The target is ribosome-binding factor A from Bacteroidota.

Target sequence: MNNEIESTRQQKIGRQILRDMSDIFSKEAAPLIKGTMVSVTRVRMSPDFSLAKVYLSIFPFERHPEVMKVLEENNWMIRKALGIRVKNQLRIVPELAFYLDDSLEYISEIDKLLKQ

Starting minibinder sequence: SLKRKVFMGYYNIHKNQVQMFPDEEKEIAEKILEHLDEIKDLIDNGQDSEEALDKVLDKIEKQIKKVKDKENREILFQFVDRVKKVVRIQ

Backbone model:
């Protein structure tokens, strides 16, 4: 199975979950990220739709370890909020895995160069 | 270009955050996005002189001063300070 190629259905559901996750971060999860700027930049669904890989941009970048920790510690609550939003569209609520967006890593490398 | 790629990263962070502002501050967040669009256009057209960028960045800072929530205002000032560094990449 080639996980690098997403079906049309995976892409469609990914865009839906991206919107739902953005809404969650503006509402139920907003207290978790207070004092930082977090955006959902991409959602990639596993082929069987059991997992949603949620990619995040975080500012300031140096606070990403604490943000990632808080999101992982509260994963169940965030997944519950997603379940409420997708219950009529998906047979199961996907598990959530949070990743930093590649563009954030790129920005971090530039920050290191700028500090030199 | 590296400058454009890094700037677009910050542009997209703010763009995606506009809806997370309280209703009374969403207009401010939208105006900040408009000014970031101005910076994007300057970069895309090769018109990103230090003077031109400074004028737009000043507009952004004036909008940030209107944000009432102290924590949101502080993070926005940190954000624009980072954008200033980014747009000076050669």

Every structure and outcome here is a computed prediction that no measurement has verified.

## Design 1: Y10V+Q17V

True or false: Y10V+Q17V and the starting design are predicted to bind about equally? False; the variant fares far worse. In helix 1, Y10 rests against target F59 and I107, while Q17 meets target M37 and hydrogen-bonds to the V38 backbone. Valines probably lack the reach, though the variant's placement is uncertain.

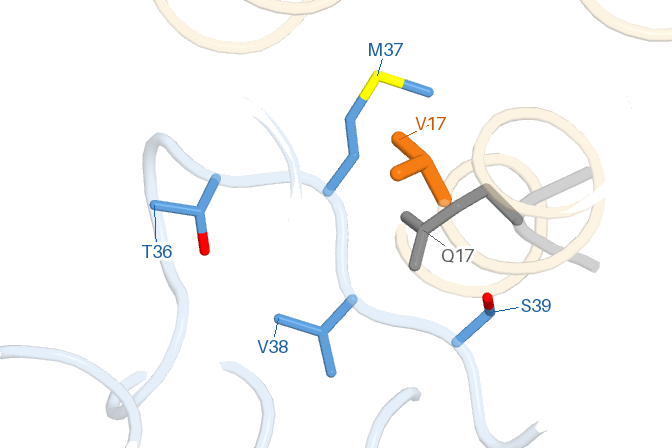
Q17V is overlaid on the earlier pose, with the old side chain gray, the new one orange, and target M37 and V38 blue. Here and below, any dashes link polar atoms that lie close in one sampled model; only those that persist from model to model count as bonds in the text.

## Design 2: L2R+Y10R

Does L2R+Y10R weaken or strengthen predicted binding? It weakens it greatly. Binder L2 lies against target Y106, so both swaps put charge where hydrophobic groups met. That may be the cost, but no reliable arrangement emerges to confirm it.

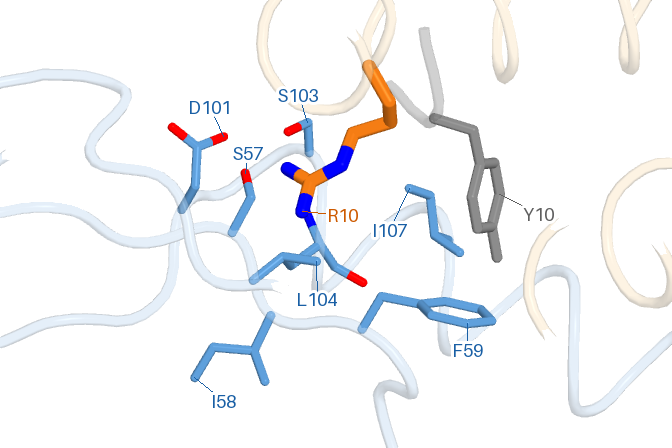
Y10R is overlaid on the earlier pose near target F59, L104 and I107.

## Design 3: Q17R+N72D

Is Q17R+N72D a help, a hindrance or neither for modelled binding? A hindrance. Arginine may fit poorly where Q17 reached the target's V38 backbone, while N72 in helix 4 only grazed target K34. The new contacts are uncertain, and neither swap can be blamed alone.

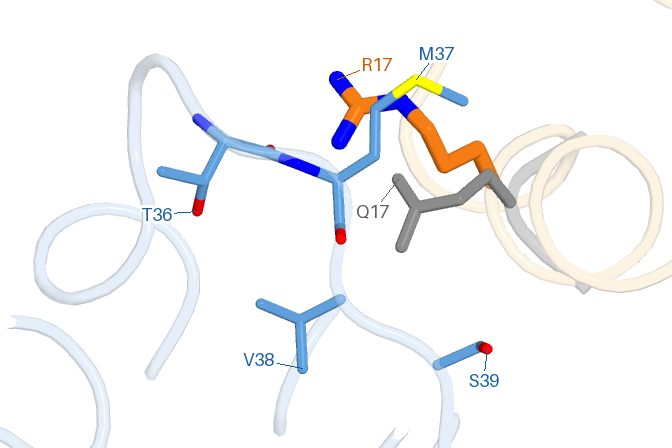
Q17R is overlaid on the earlier pose beside target M37, V38 and S39.

## Design 4: G9L+I75Q

Is G9L+I75Q expected to bind better than, worse than or the same as the start? Far worse. Binder I75 nestles against target G35, M37, F59 and P60, a largely nonpolar patch that may disfavor glutamine. Leucine also adds bulk where binder G9 skimmed target I107. Without a dependable pose, either explanation is tentative.

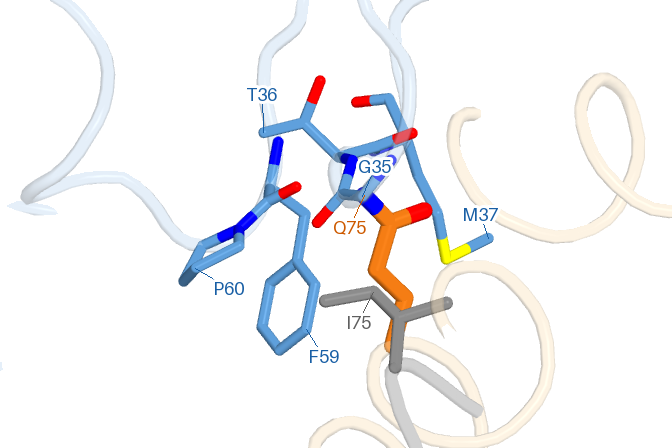
I75Q is overlaid on the earlier pose among target G35, M37, F59 and P60.

## Design 5: I13N

Does I13N improve predicted binding? No, it is a step back. I13 in helix 1 touches target M37. The variant cannot be placed with confidence, but polar asparagine is plausibly a poorer partner for methionine.

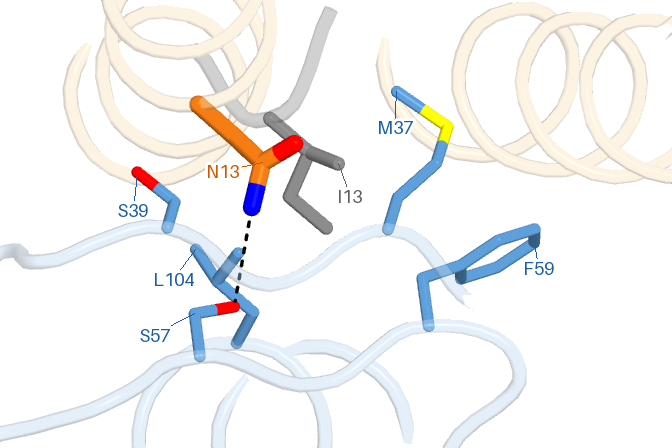
I13N is shown with target M37, F59 and L104.

## Design 6: Y10I+Q78F

Does Y10I+Q78F tend to improve or spoil computed binding? It tends to spoil it badly. Isoleucine keeps binder position 10 hydrophobic but removes its ring, while phenylalanine replaces a helix 4 residue that only brushed target F59 and P60. The missing ring may matter, although the new contacts are unresolved.

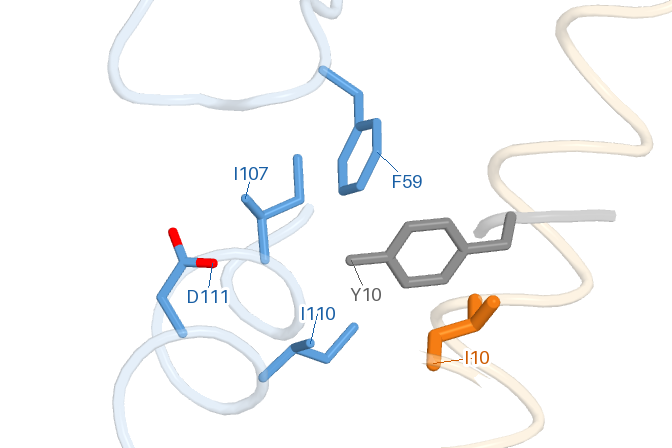
Y10I is shown with target F59, I107, I110 and D111.

## Design 7: Y10A

Is it true that Y10A leaves predicted binding about the same? No; it is far worse, with no trustworthy pose. This swap isolates binder Y10, suggesting that its broad contact with target F59 and I107 anchors the interface. The start remains the best design so far.

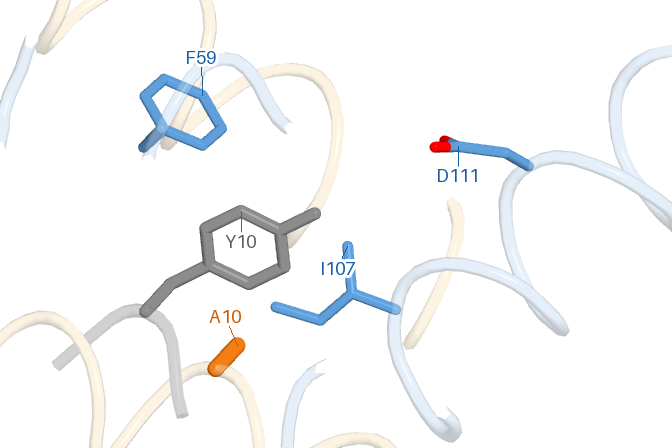
Y10A is shown with target F59, I107 and D111.

## Design 8: L2F+I75V

Does L2F+I75V weaken or strengthen modelled binding? It strengthens it greatly. Binder position 2 trades target Y106 for I110. The smaller V75 keeps target G35, M37 and F59, exchanging P60 for T36. Binder M20 also gains target S22, S39 and V40, so the helices may seat better, though neither swap earns sole credit. Both are carried forward.

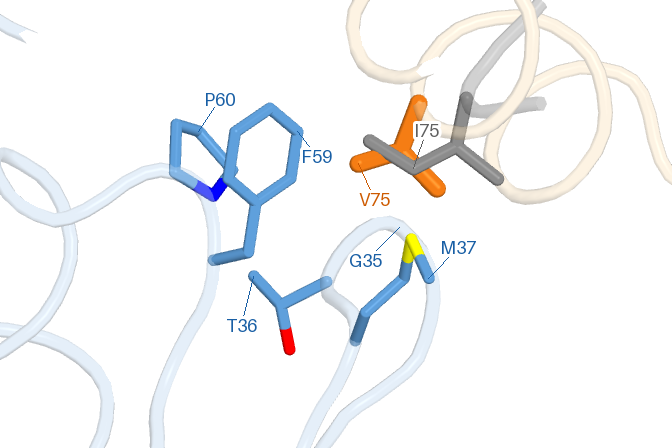
I75V is shown with target G35, T36, M37, F59 and P60.

## Design 9: H14V+R82W

What is your verdict on H14V+R82W for predicted binding: help, hindrance or neither? A large hindrance. V14 makes fuller contact with target M37, and W82 keeps target F59, but a hydrogen bond replaces the salt bridge to target D111. Binder M20 also loses its new contacts. These losses probably outweigh the added packing.

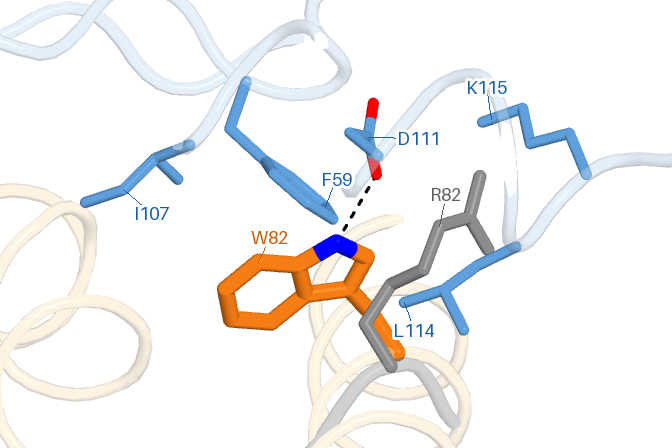
R82W is shown with target F59, D111 and L114.

## Design 10: Q17A+Q19P

Is Q17A+Q19P predicted to bind better than, worse than or the same as the best design so far? Far better. Binder Q17 already lacks its earlier hydrogen bond, and alanine preserves the contact with target M37. P19 only skims target S22 and S26. Elsewhere, binder I13, H14 and V75 gain target F61, M37 and P60 respectively, while Y10 leaves target F59. Helix 1 may settle more snugly, and both swaps stay.

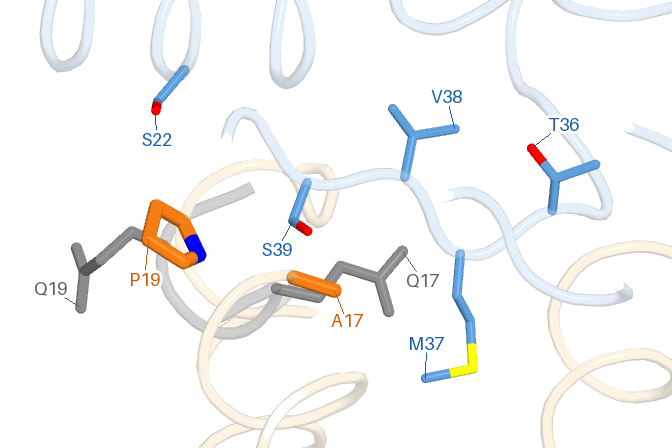
Q17A+Q19P is shown with target S22, M37, V38 and S39.

## Design 11: I13L+V75N

Is I13L+V75N an improvement in computed binding? No, a large regression. L13 reaches more target residues, but polar N75 nearly lets go of the patch that valine covered. The binder shifts, and its F2, K5 and V6 lose contacts with target Y106 or I110. As with glutamine, an amide at position 75 seems ill suited.

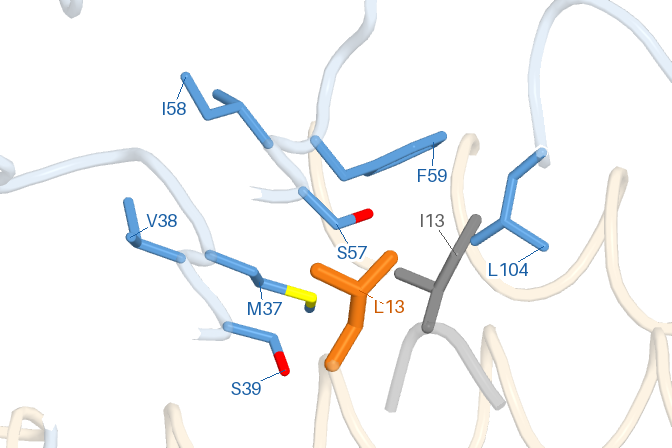
I13L is shown with target M37, S39, F59 and L104.

## Design 12: R82Y

Would you expect R82Y to improve or spoil binding? It is predicted to spoil it. Tyrosine keeps target F59 but gives up K115 and the salt bridge to D111. Together with the tryptophan variant, this suggests that binder position 82 benefits from positive charge.

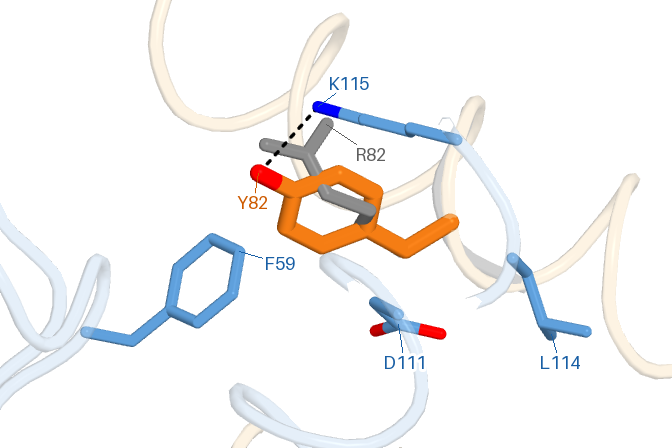
R82Y is shown with target F59, D111 and K115.

## Design 13: M20S

True or false: M20S and the best design so far have about equal predicted binding? False; the variant is better. Methionine lay against target S22, F25, S39 and V40, whereas serine hydrogen-bonds to the V38 backbone. The backbones of binder N16 and A17 gain hydrogen bonds to target S39, and binder F21 meets target M37. A smaller side chain apparently allows a closer approach, and M20S is kept.

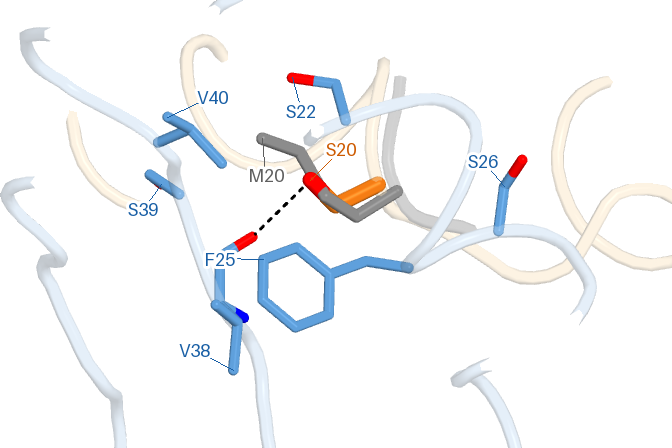
M20S is shown with target S22, F25, V38, S39 and V40.

## Design 14: F2Y+K5R

Does F2Y+K5R strengthen or weaken expected binding? It weakens it. Binder F2 leaned on target I110, but tyrosine finds no lasting partner, and R5 barely reaches target Y106, where lysine packed. Binder Y10 and I13 lose contacts too, so even these conservative swaps may unsettle helix 1.

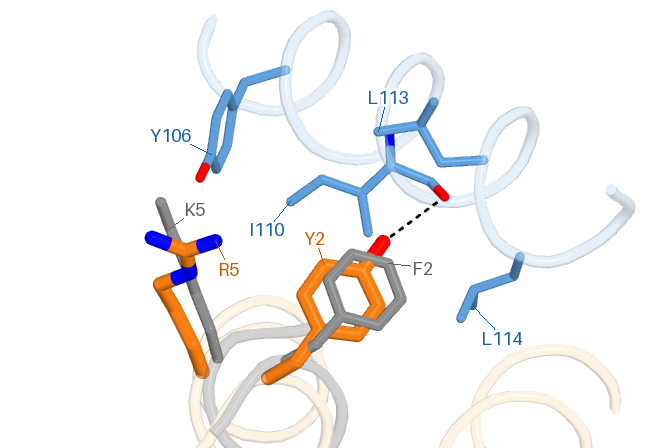
F2Y+K5R is shown with target Y106 and I110.

## Design 15: Y10L+D69Y

Does Y10L+D69Y help modelled binding, hinder it or do neither? It hinders it. Binder Y10 now touches target I107, D111 and L114 and hydrogen-bonds to D111; leucine retains only I107. In the binder's loop, D69Y removes a salt bridge to target K34. Either loss could contribute.

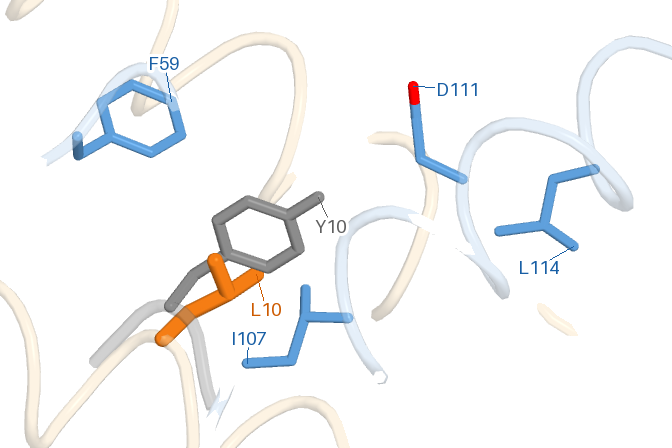
Y10L is shown with target I107, D111 and L114.

## Design 16: I13R+E71I

Does I13R+E71I represent an improvement in predicted binding? No, a severe setback. Binder position 71 still touches target K34. R13 forms a salt bridge with target D101 but abandons F59, F61 and L104, and binder Y10 loses contacts as well. The new charge pair probably cannot repay the lost hydrophobic packing.

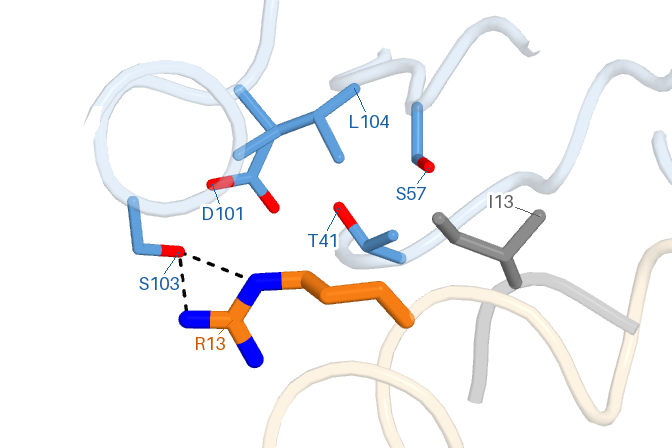
I13R is shown near target D101 and L104, with the old binder overlaid on the new pose.

## What the target favors

The best design overall is design 13, which carries L2F+Q17A+Q19P+M20S+I75V and is predicted to bind far better than the start.

Its sequence: SFKRKVFMGYYNIHKNAVPSFPDEEKEIAEKILEHLDEIKDLIDNGQDSEEALDKVLDKIEKQIKKVKDKENREVLFQFVDRVKKVVRIQ

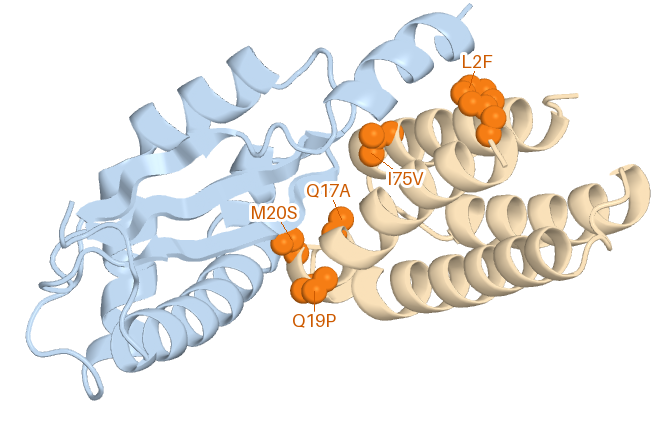
The final complex shows the target in pale blue and the binder in pale orange, with side chains that differ from the start as orange spheres.

The predictions favor a hydrophobic face on binder helices 1 and 4. F2 and V6 meet target I110, I13 meets target F59, F61 and L104, and V75 and F79 cover target M37 and F59. Position 10 does best as tyrosine, which offers both a broad ring and a hydrogen bond to target D111.

Near the target's M37–S39 strand, they favor small residues, A17 and S20, along with hydrogen bonds involving the backbone. They also favor matched charges, pairing binder R82 with target D111 and binder D69 with target K34.

They disfavor replacing Y10, putting polar or charged side chains at 13 or an amide at 75, and trading R82 for an aromatic ring. The preferences at binder positions 2, 17, 69 and 75 are less certain, because those swaps always come paired with another.